# Design review: a minibinder against pyrimidine dimer DNA glycosylase

The target is a bacterial pyrimidine dimer DNA glycosylase.

Target sequence: MRLWHQDLIPLLPRQQLLGQHREITALRGLGWGRRHATVDYVFDHFPYKLFQFHLLVMATMRERGYHPDPSWYDPFYRGRHCPPYKDLTAVPLTNPIYPEHDAAYLQECLENLAGKGIHLA

Starting binder: GEEEEELEEDDEEMEKLEELQQEVFELMMKLKKYLGDAFDKGKYMKALFAEDSDDPDAYERKLRSLIRILRAKLRKAEQ

Predicted starting complex, target first:
Amino acid sequence: MRLWHQDLIPLLPRQQLLGQHREITALRGLGWGRRHATVDYVFDHFPYKLFQFHLLVMATMRERGYHPDPSWYDPFYRGRHCPPYKDLTAVPLTNPIYPEHDAAYLQECLENLAGKGIHLA
Amino acid sequence: GEEEEELEEDDEEMEKLEELQQEVFELMMKLKKYLGDAFDKGKYMKALFAEDSDDPDAYERKLRSLIRILRAKLRKAEQ
Repeated sequence: MRLWHQDLIPLLPRQQLLGQHREITALRGLGWGRRHATVDYVFDHFPYKLFQFHLLVMATMRERGYHPDPSWYDPFYRGRHCPPYKDLTAVPLTNPIYPEHDAAYLQECLENLAGKGIHLA
Repeated sequence: GEEEEELEEDDEEMEKLEELQQEVFELMMKLKKYLGDAFDKGKYMKALFAEDSDDPDAYERKLRSLIRILRAKLRKAEQ
């Protein structure tokens, strides 16, 4: 499990794009705060940043003709079985959304994908 | 055509996996209600997010396995 570098989201093959959506839906809900080496930094940022990243993923999905559940466009929503946020601090959009999505992380993601036989230009 | 059929199959697969994932989470929340602090949600989340989580067939097998395990634990807890 990982958040792919944000610049790779528009380039992901179907399985990785749809998989990213599933992973984010879990992280926004019951998966929040669970230790996972590749996503520990996500929990050091405002939860609103994960929502901003999810918007990028869902926009890419819609451009490709997929229809993610509209409920995920609510930043307070955490899935049907996780209580929504009562308080949520909205933060400005930054580029990158996560500062950890730097050039070194891009290379790490490309190497991971190459290990799966996926070679992005 | 074939492109529209592929998108419909992908939407159906996405919807199926989302429903199975939601069922896992529902069962976990029900089980937590009975077990309180003894419930270890990290155990089930770790299994769900292994390296092959972007493979939809592997993910489906994990979800169905977790559903069976959680249903059995929940029935025992409800006794």

All structures and binding effects here are computed, not measured, and may be mistaken.

## Round 1: M29H

Binder M29, in helix 1, rests against target L30 and H81. With histidine there, the design ranks about the same, and the edit is dropped. H29 only grazes target H81 and C82, while binder E18 gains contact with target W72, possibly offsetting the loss.

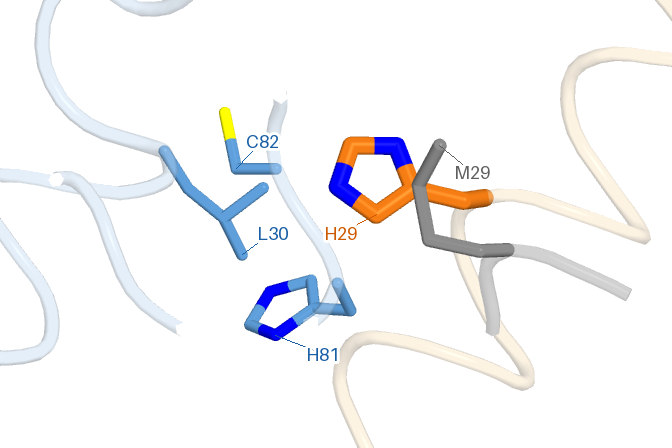
M29H, with the old side chain in gray, the new in orange, and target L30, H81 and C82 in blue. Only one of the repeated predictions is pictured each time, with dashes for its possible hydrogen bonds; the discussion ignores those that don't recur across predictions.

## Round 2: D54E

In a binder loop, D54 touches and hydrogen-bonds to target Q16 and forms a salt bridge with target K116. Lengthening it to glutamate raises computed binding, and this becomes the baseline. E54 keeps the same partners, so its own contacts do not explain the gain. A small shift in seating may contribute: binder Q21 now bonds to the backbone of target R22, while binder P56 leaves target Q15.

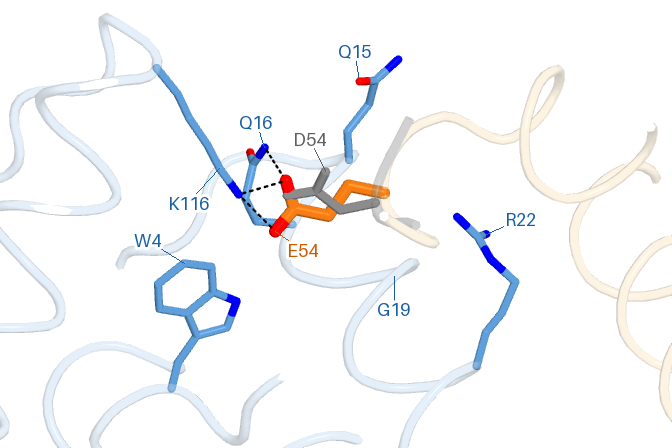
D54E beside target Q15, Q16, R22 and K116.

## Round 3: K41F

The binder's K41, in helix 2, hydrogen-bonds to the backbone of target L30 and W32. Phenylalanine makes a far poorer predicted binder. The ring lies against target L30 and R34 but cannot donate hydrogen bonds, and binder Q21 and M28 lose contacts too. The lysine probably anchors this edge of the interface.

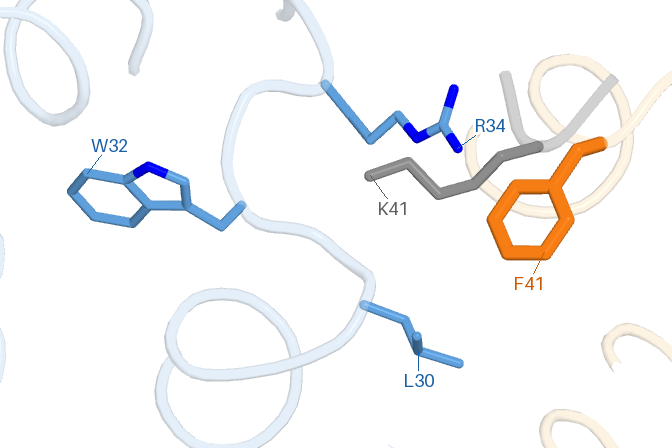
K41F with target L30, W32 and R34.

## Round 4: M45E

Binder M45, a turn further along, covers target L30, G31 and R34. The glutamate variant ranks worse. E45 retains only target L30 and forms no salt bridge with R34, while binder K41 loses its bond to L30. A charge is likely unwelcome against this leucine.

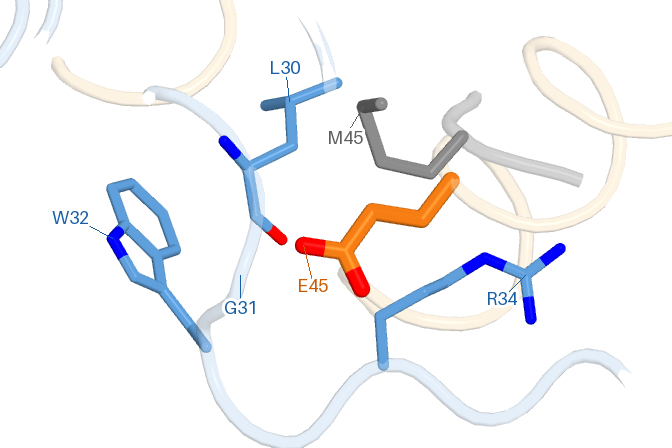
M45E near target L30, G31, W32 and R34.

## Round 5: M14Q

Glutamine replaces binder M14, which sits in helix 1 against target H21 and M61. Computed binding holds steady, and the baseline stays. Q14 keeps target H21 and trades M61 for contact and a hydrogen bond with R22, apparently an even exchange.

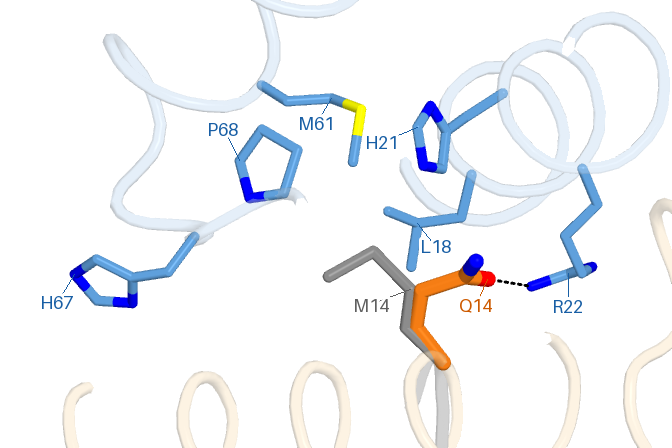
M14Q among target L18, H21, R22 and M61.

## Round 6: K32E

This edit reverses the charge of binder K32, a helix 1 residue with no lasting target contact. Computed binding goes down. E32 has no stable partner either, but binder K41 loses its bonds to the target backbone and binder M29 leaves target P83. The new acid may draw K41 away, an indirect effect.

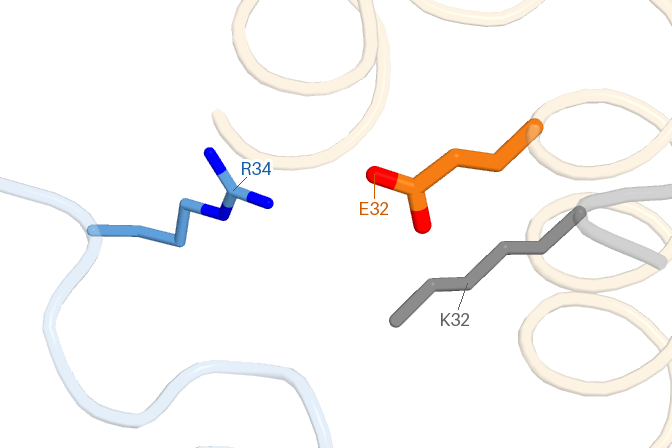
K32E shown with target R34.

## Round 7: G42E

Binder G42, in helix 2, hydrogen-bonds through its backbone to target R34. Glutamate leaves the ranking essentially unchanged and is not kept. E42 leans on R34 without a salt bridge, perhaps making up for the lost backbone bond and for binder K41 releasing target W32.

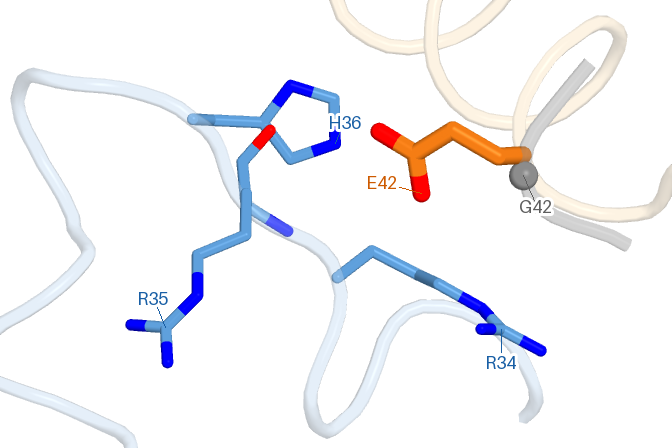
G42E alongside target R34, R35 and H36.

## Round 8: F25L

The ring of binder F25, in helix 1, lies over target A26 and L30. With leucine, the design ranks far worse. L25 reaches only L30, and binder M28 and K41 lose their hold on the loop carrying it. The smaller side chain probably underfills a hydrophobic patch that positions its neighbors.

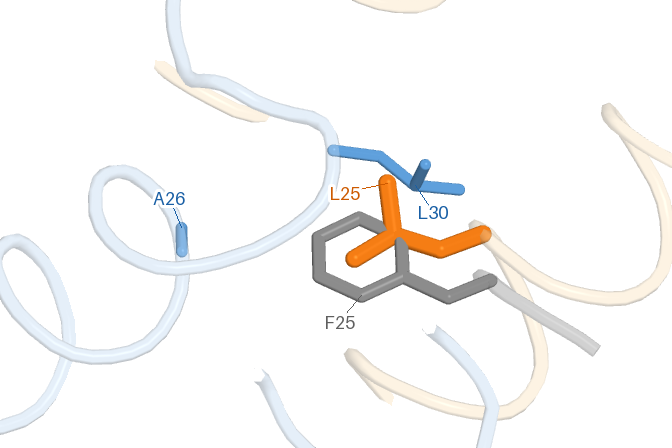
F25L facing target A26 and L30.

## Round 9: G42F

Phenylalanine now replaces binder G42, whose backbone bonds to target R34. The result is a comparable predicted binder, so glycine stays. F42 touches target G33 and R34 in place of that bond. The position seems to have room for bulk without rewarding it.

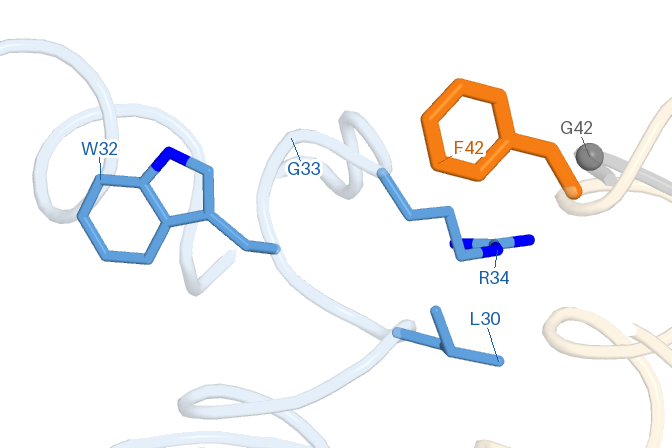
G42F with target L30, W32, G33 and R34.

## Round 10: Q21W

From helix 1, binder Q21 hydrogen-bonds to target T25 and the backbone of R22, and touches A26. Tryptophan sends computed binding sharply down. The variant cannot be placed reliably on the target, so its contacts are unknown. Most likely the large ring does not fit a tight site suited to a slim amide.

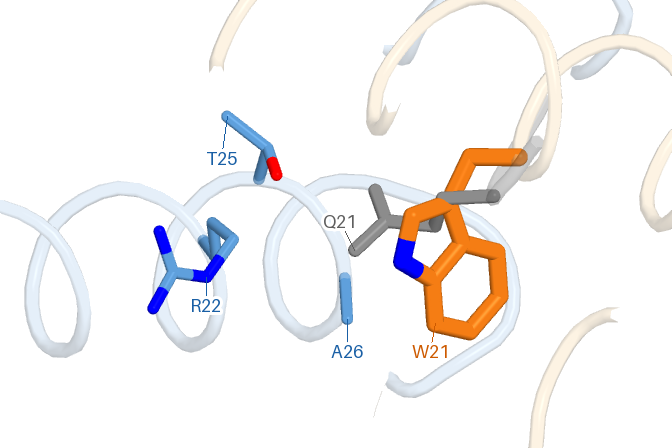
Q21W superimposed on the earlier design's pose, with target R22, T25 and A26.

## Round 11: E54L

Leucine removes the carboxylate with which binder E54 engages target Q16 and K116. The design ranks level with the baseline, which keeps E54. L54 loses those partners but bonds through its backbone to target R22, and binder E51 and D52 bond to the backbone of target M1. The loop seems able to attach another way, making the salt bridge dispensable.

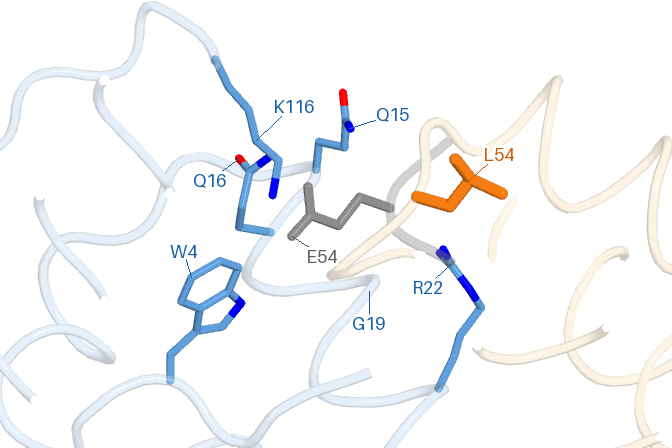
E54L near target Q16, R22 and K116.

## Round 12: F25Y

Tyrosine adds a hydroxyl to binder F25, the ring on target A26 and L30. This is a poorer predicted binder. Y25 keeps target L30 but leaves A26 for H81 and C82, and binder M29 comes off L30. Leucine also lost A26, suggesting that covering this alanine matters.

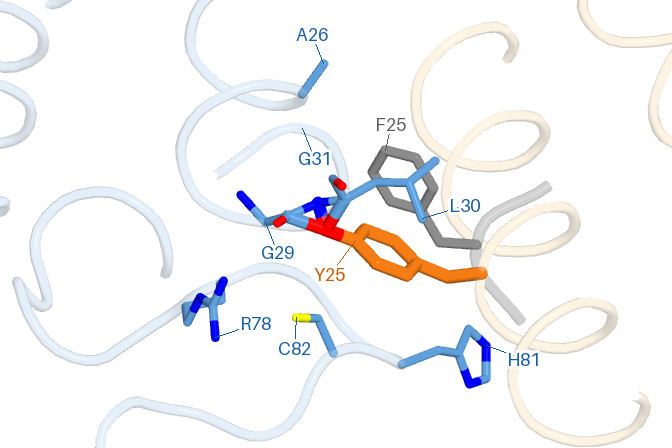
F25Y among target A26, L30, H81 and C82.

## Round 13: Y59Q

Binder Y59, in helix 3, lies against target R22. Computed binding falls with glutamine. Q59 hydrogen-bonds to R22 instead, while binder E18 moves from target W72 to H21. A broad aromatic face may support the arginine better than a flexible amide does.

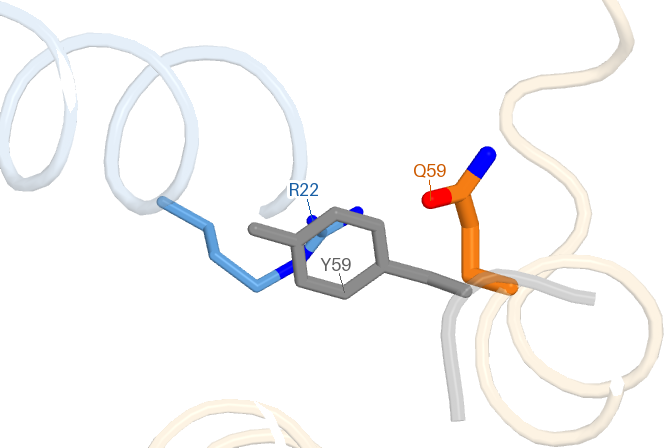
Y59Q next to target R22.

## Round 14: L7I

Early in helix 1, binder L7 contacts target G65 and Y66. The isoleucine variant ranks better and becomes the baseline, now L7I+D54E. I7 touches the same residues, so the contacts leave the gain unexplained. Branching nearer the backbone might fit this target loop more closely.

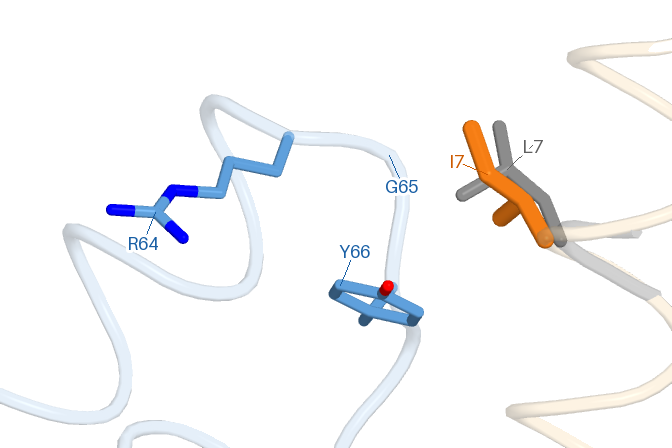
L7I beside target R64, G65 and Y66.

## Round 15: K41F

On the updated baseline, binder K41 still bonds to the backbone of target L30 and W32. Phenylalanine again ranks far worse. F41 meets target L30 and R34, while binder M28, G42 and M45 all lose contacts. The repeat supports the idea that nonpolar contact cannot replace the lysine's hydrogen bonds.

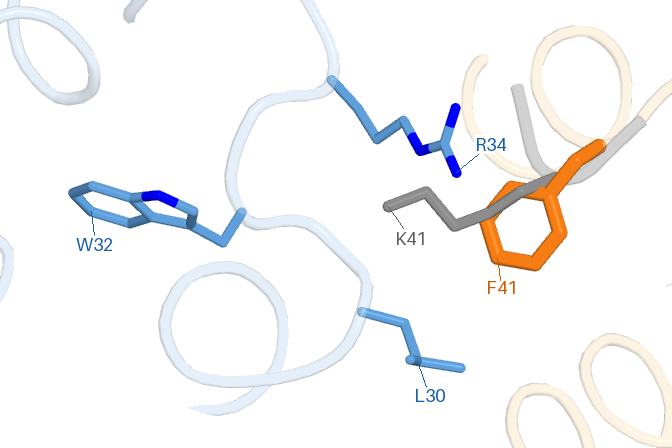
K41F shown against target L30, W32 and R34.

## Round 16: E6Q

Binder E6, in helix 1, touches target R14 and forms a salt bridge with it. Neutral glutamine makes little difference to computed binding and is not carried forward. Q6 stays against R14 without the charge pairing, which may be redundant because binder D10 also pairs with that arginine.

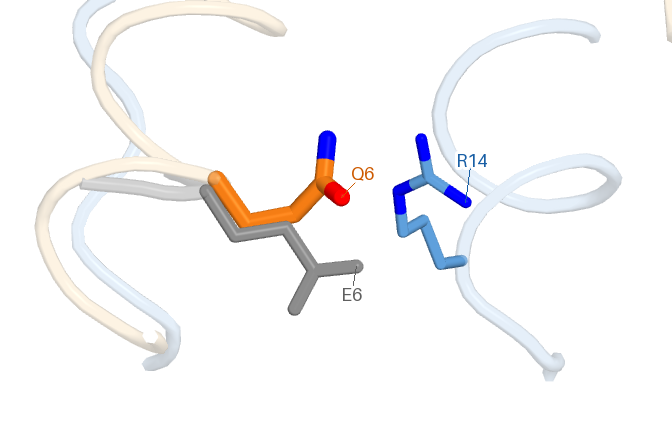
E6Q with target R14.

## Round 17: M14Q

Binder M14, against target H21 and M61, becomes glutamine with I7 now present. The ranking is about the same, and methionine stays. As before, Q14 contacts target H21 and R22 and hydrogen-bonds to R22, so this site appears to accept either chemistry.

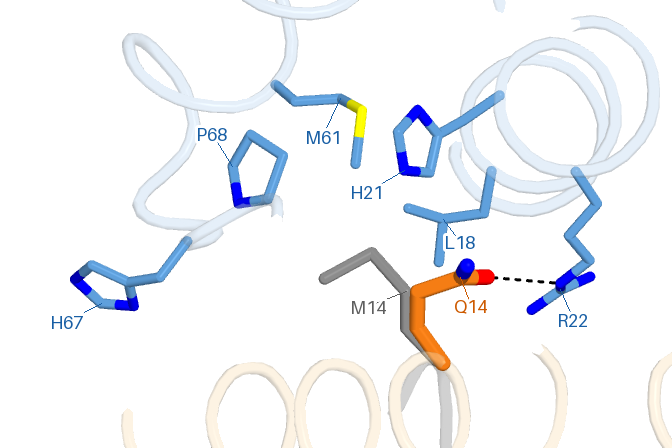
M14Q near target H21, R22 and M61.

## Round 18: Q22D

In helix 1, binder Q22 lies along target G79 and R80 and hydrogen-bonds to the R80 backbone. Aspartate lowers computed binding. D22 still touches R80, but loses G79 and the hydrogen bond and gains no salt bridge. Glutamine's reach and donor group probably matter more here than a complementary charge.

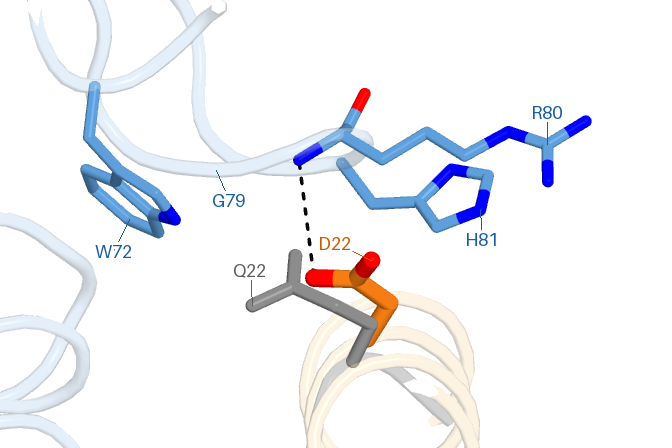
Q22D beside target W72, G79, R80 and H81.

## Round 19: M29H

Histidine is tried again at binder M29, which in this baseline touches only target L30. This time the design ranks worse. H29 finds no lasting partner, binder M28 and K41 lose target L30, and binder Q21 loses its bond to target R22, although binder F49 gains contacts. Since the edit was neutral in the starting design, its cost may depend on how the binder is seated.

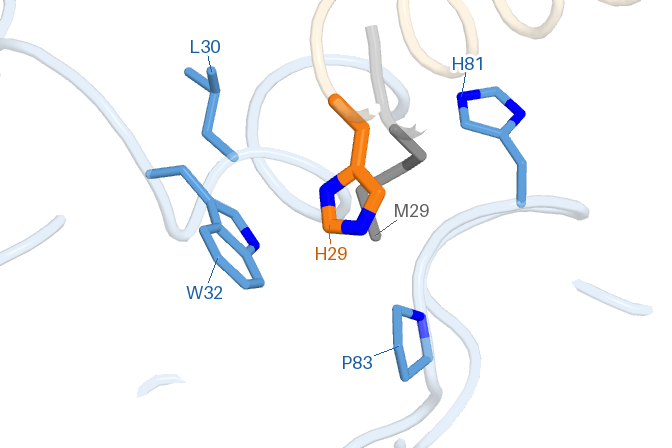
M29H with target L30, W32, H81 and P83.

## The resulting design: L7I+D54E

The best design carries L7I+D54E. It ranks far better than the start, and its interface is predicted with confidence.

Final binder: GEEEEEIEEDDEEMEKLEELQQEVFELMMKLKKYLGDAFDKGKYMKALFAEDSEDPDAYERKLRSLIRILRAKLRKAEQ

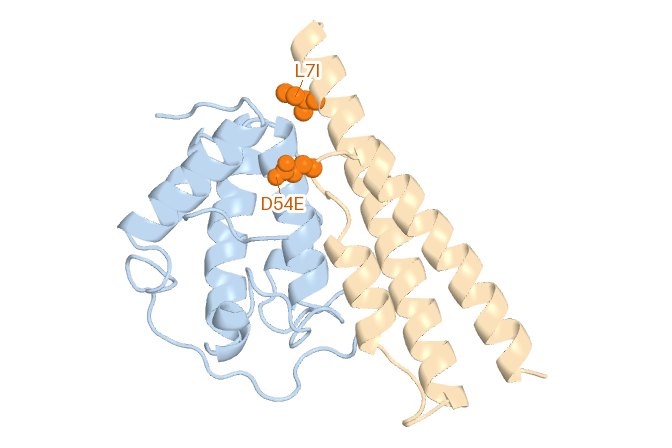
The final complex, with the target in pale blue, the binder in pale orange, and the L7I+D54E side chains as orange spheres.

## What this target wants from a binder

The predictions favor hydrophobic cover over target A26 and L30, flanked by hydrogen bonds. On the binder, that means phenylalanine at 25 and methionines at 45 and, less consistently, 29. Around them, binder K41 bonds to the backbone of target L30 and W32, binder Q21 to target R22 and T25, and binder Q22 to the backbone of target R80. Positions 21, 25 and 41 show the largest losses when edited.

Further out, the predictions prefer binder Y59 against target R22, isoleucine over leucine at 7, and glutamate over aspartate at 54, where leucine does about as well as glutamate. Binder positions 6, 14 and 42 tolerate the edits tried.

The predictions disfavor bulk at binder position 21, a smaller or hydroxylated side chain at 25, and phenylalanine at 41. They also disfavor acids at 22, 32 and 45, even where a target arginine lies close by.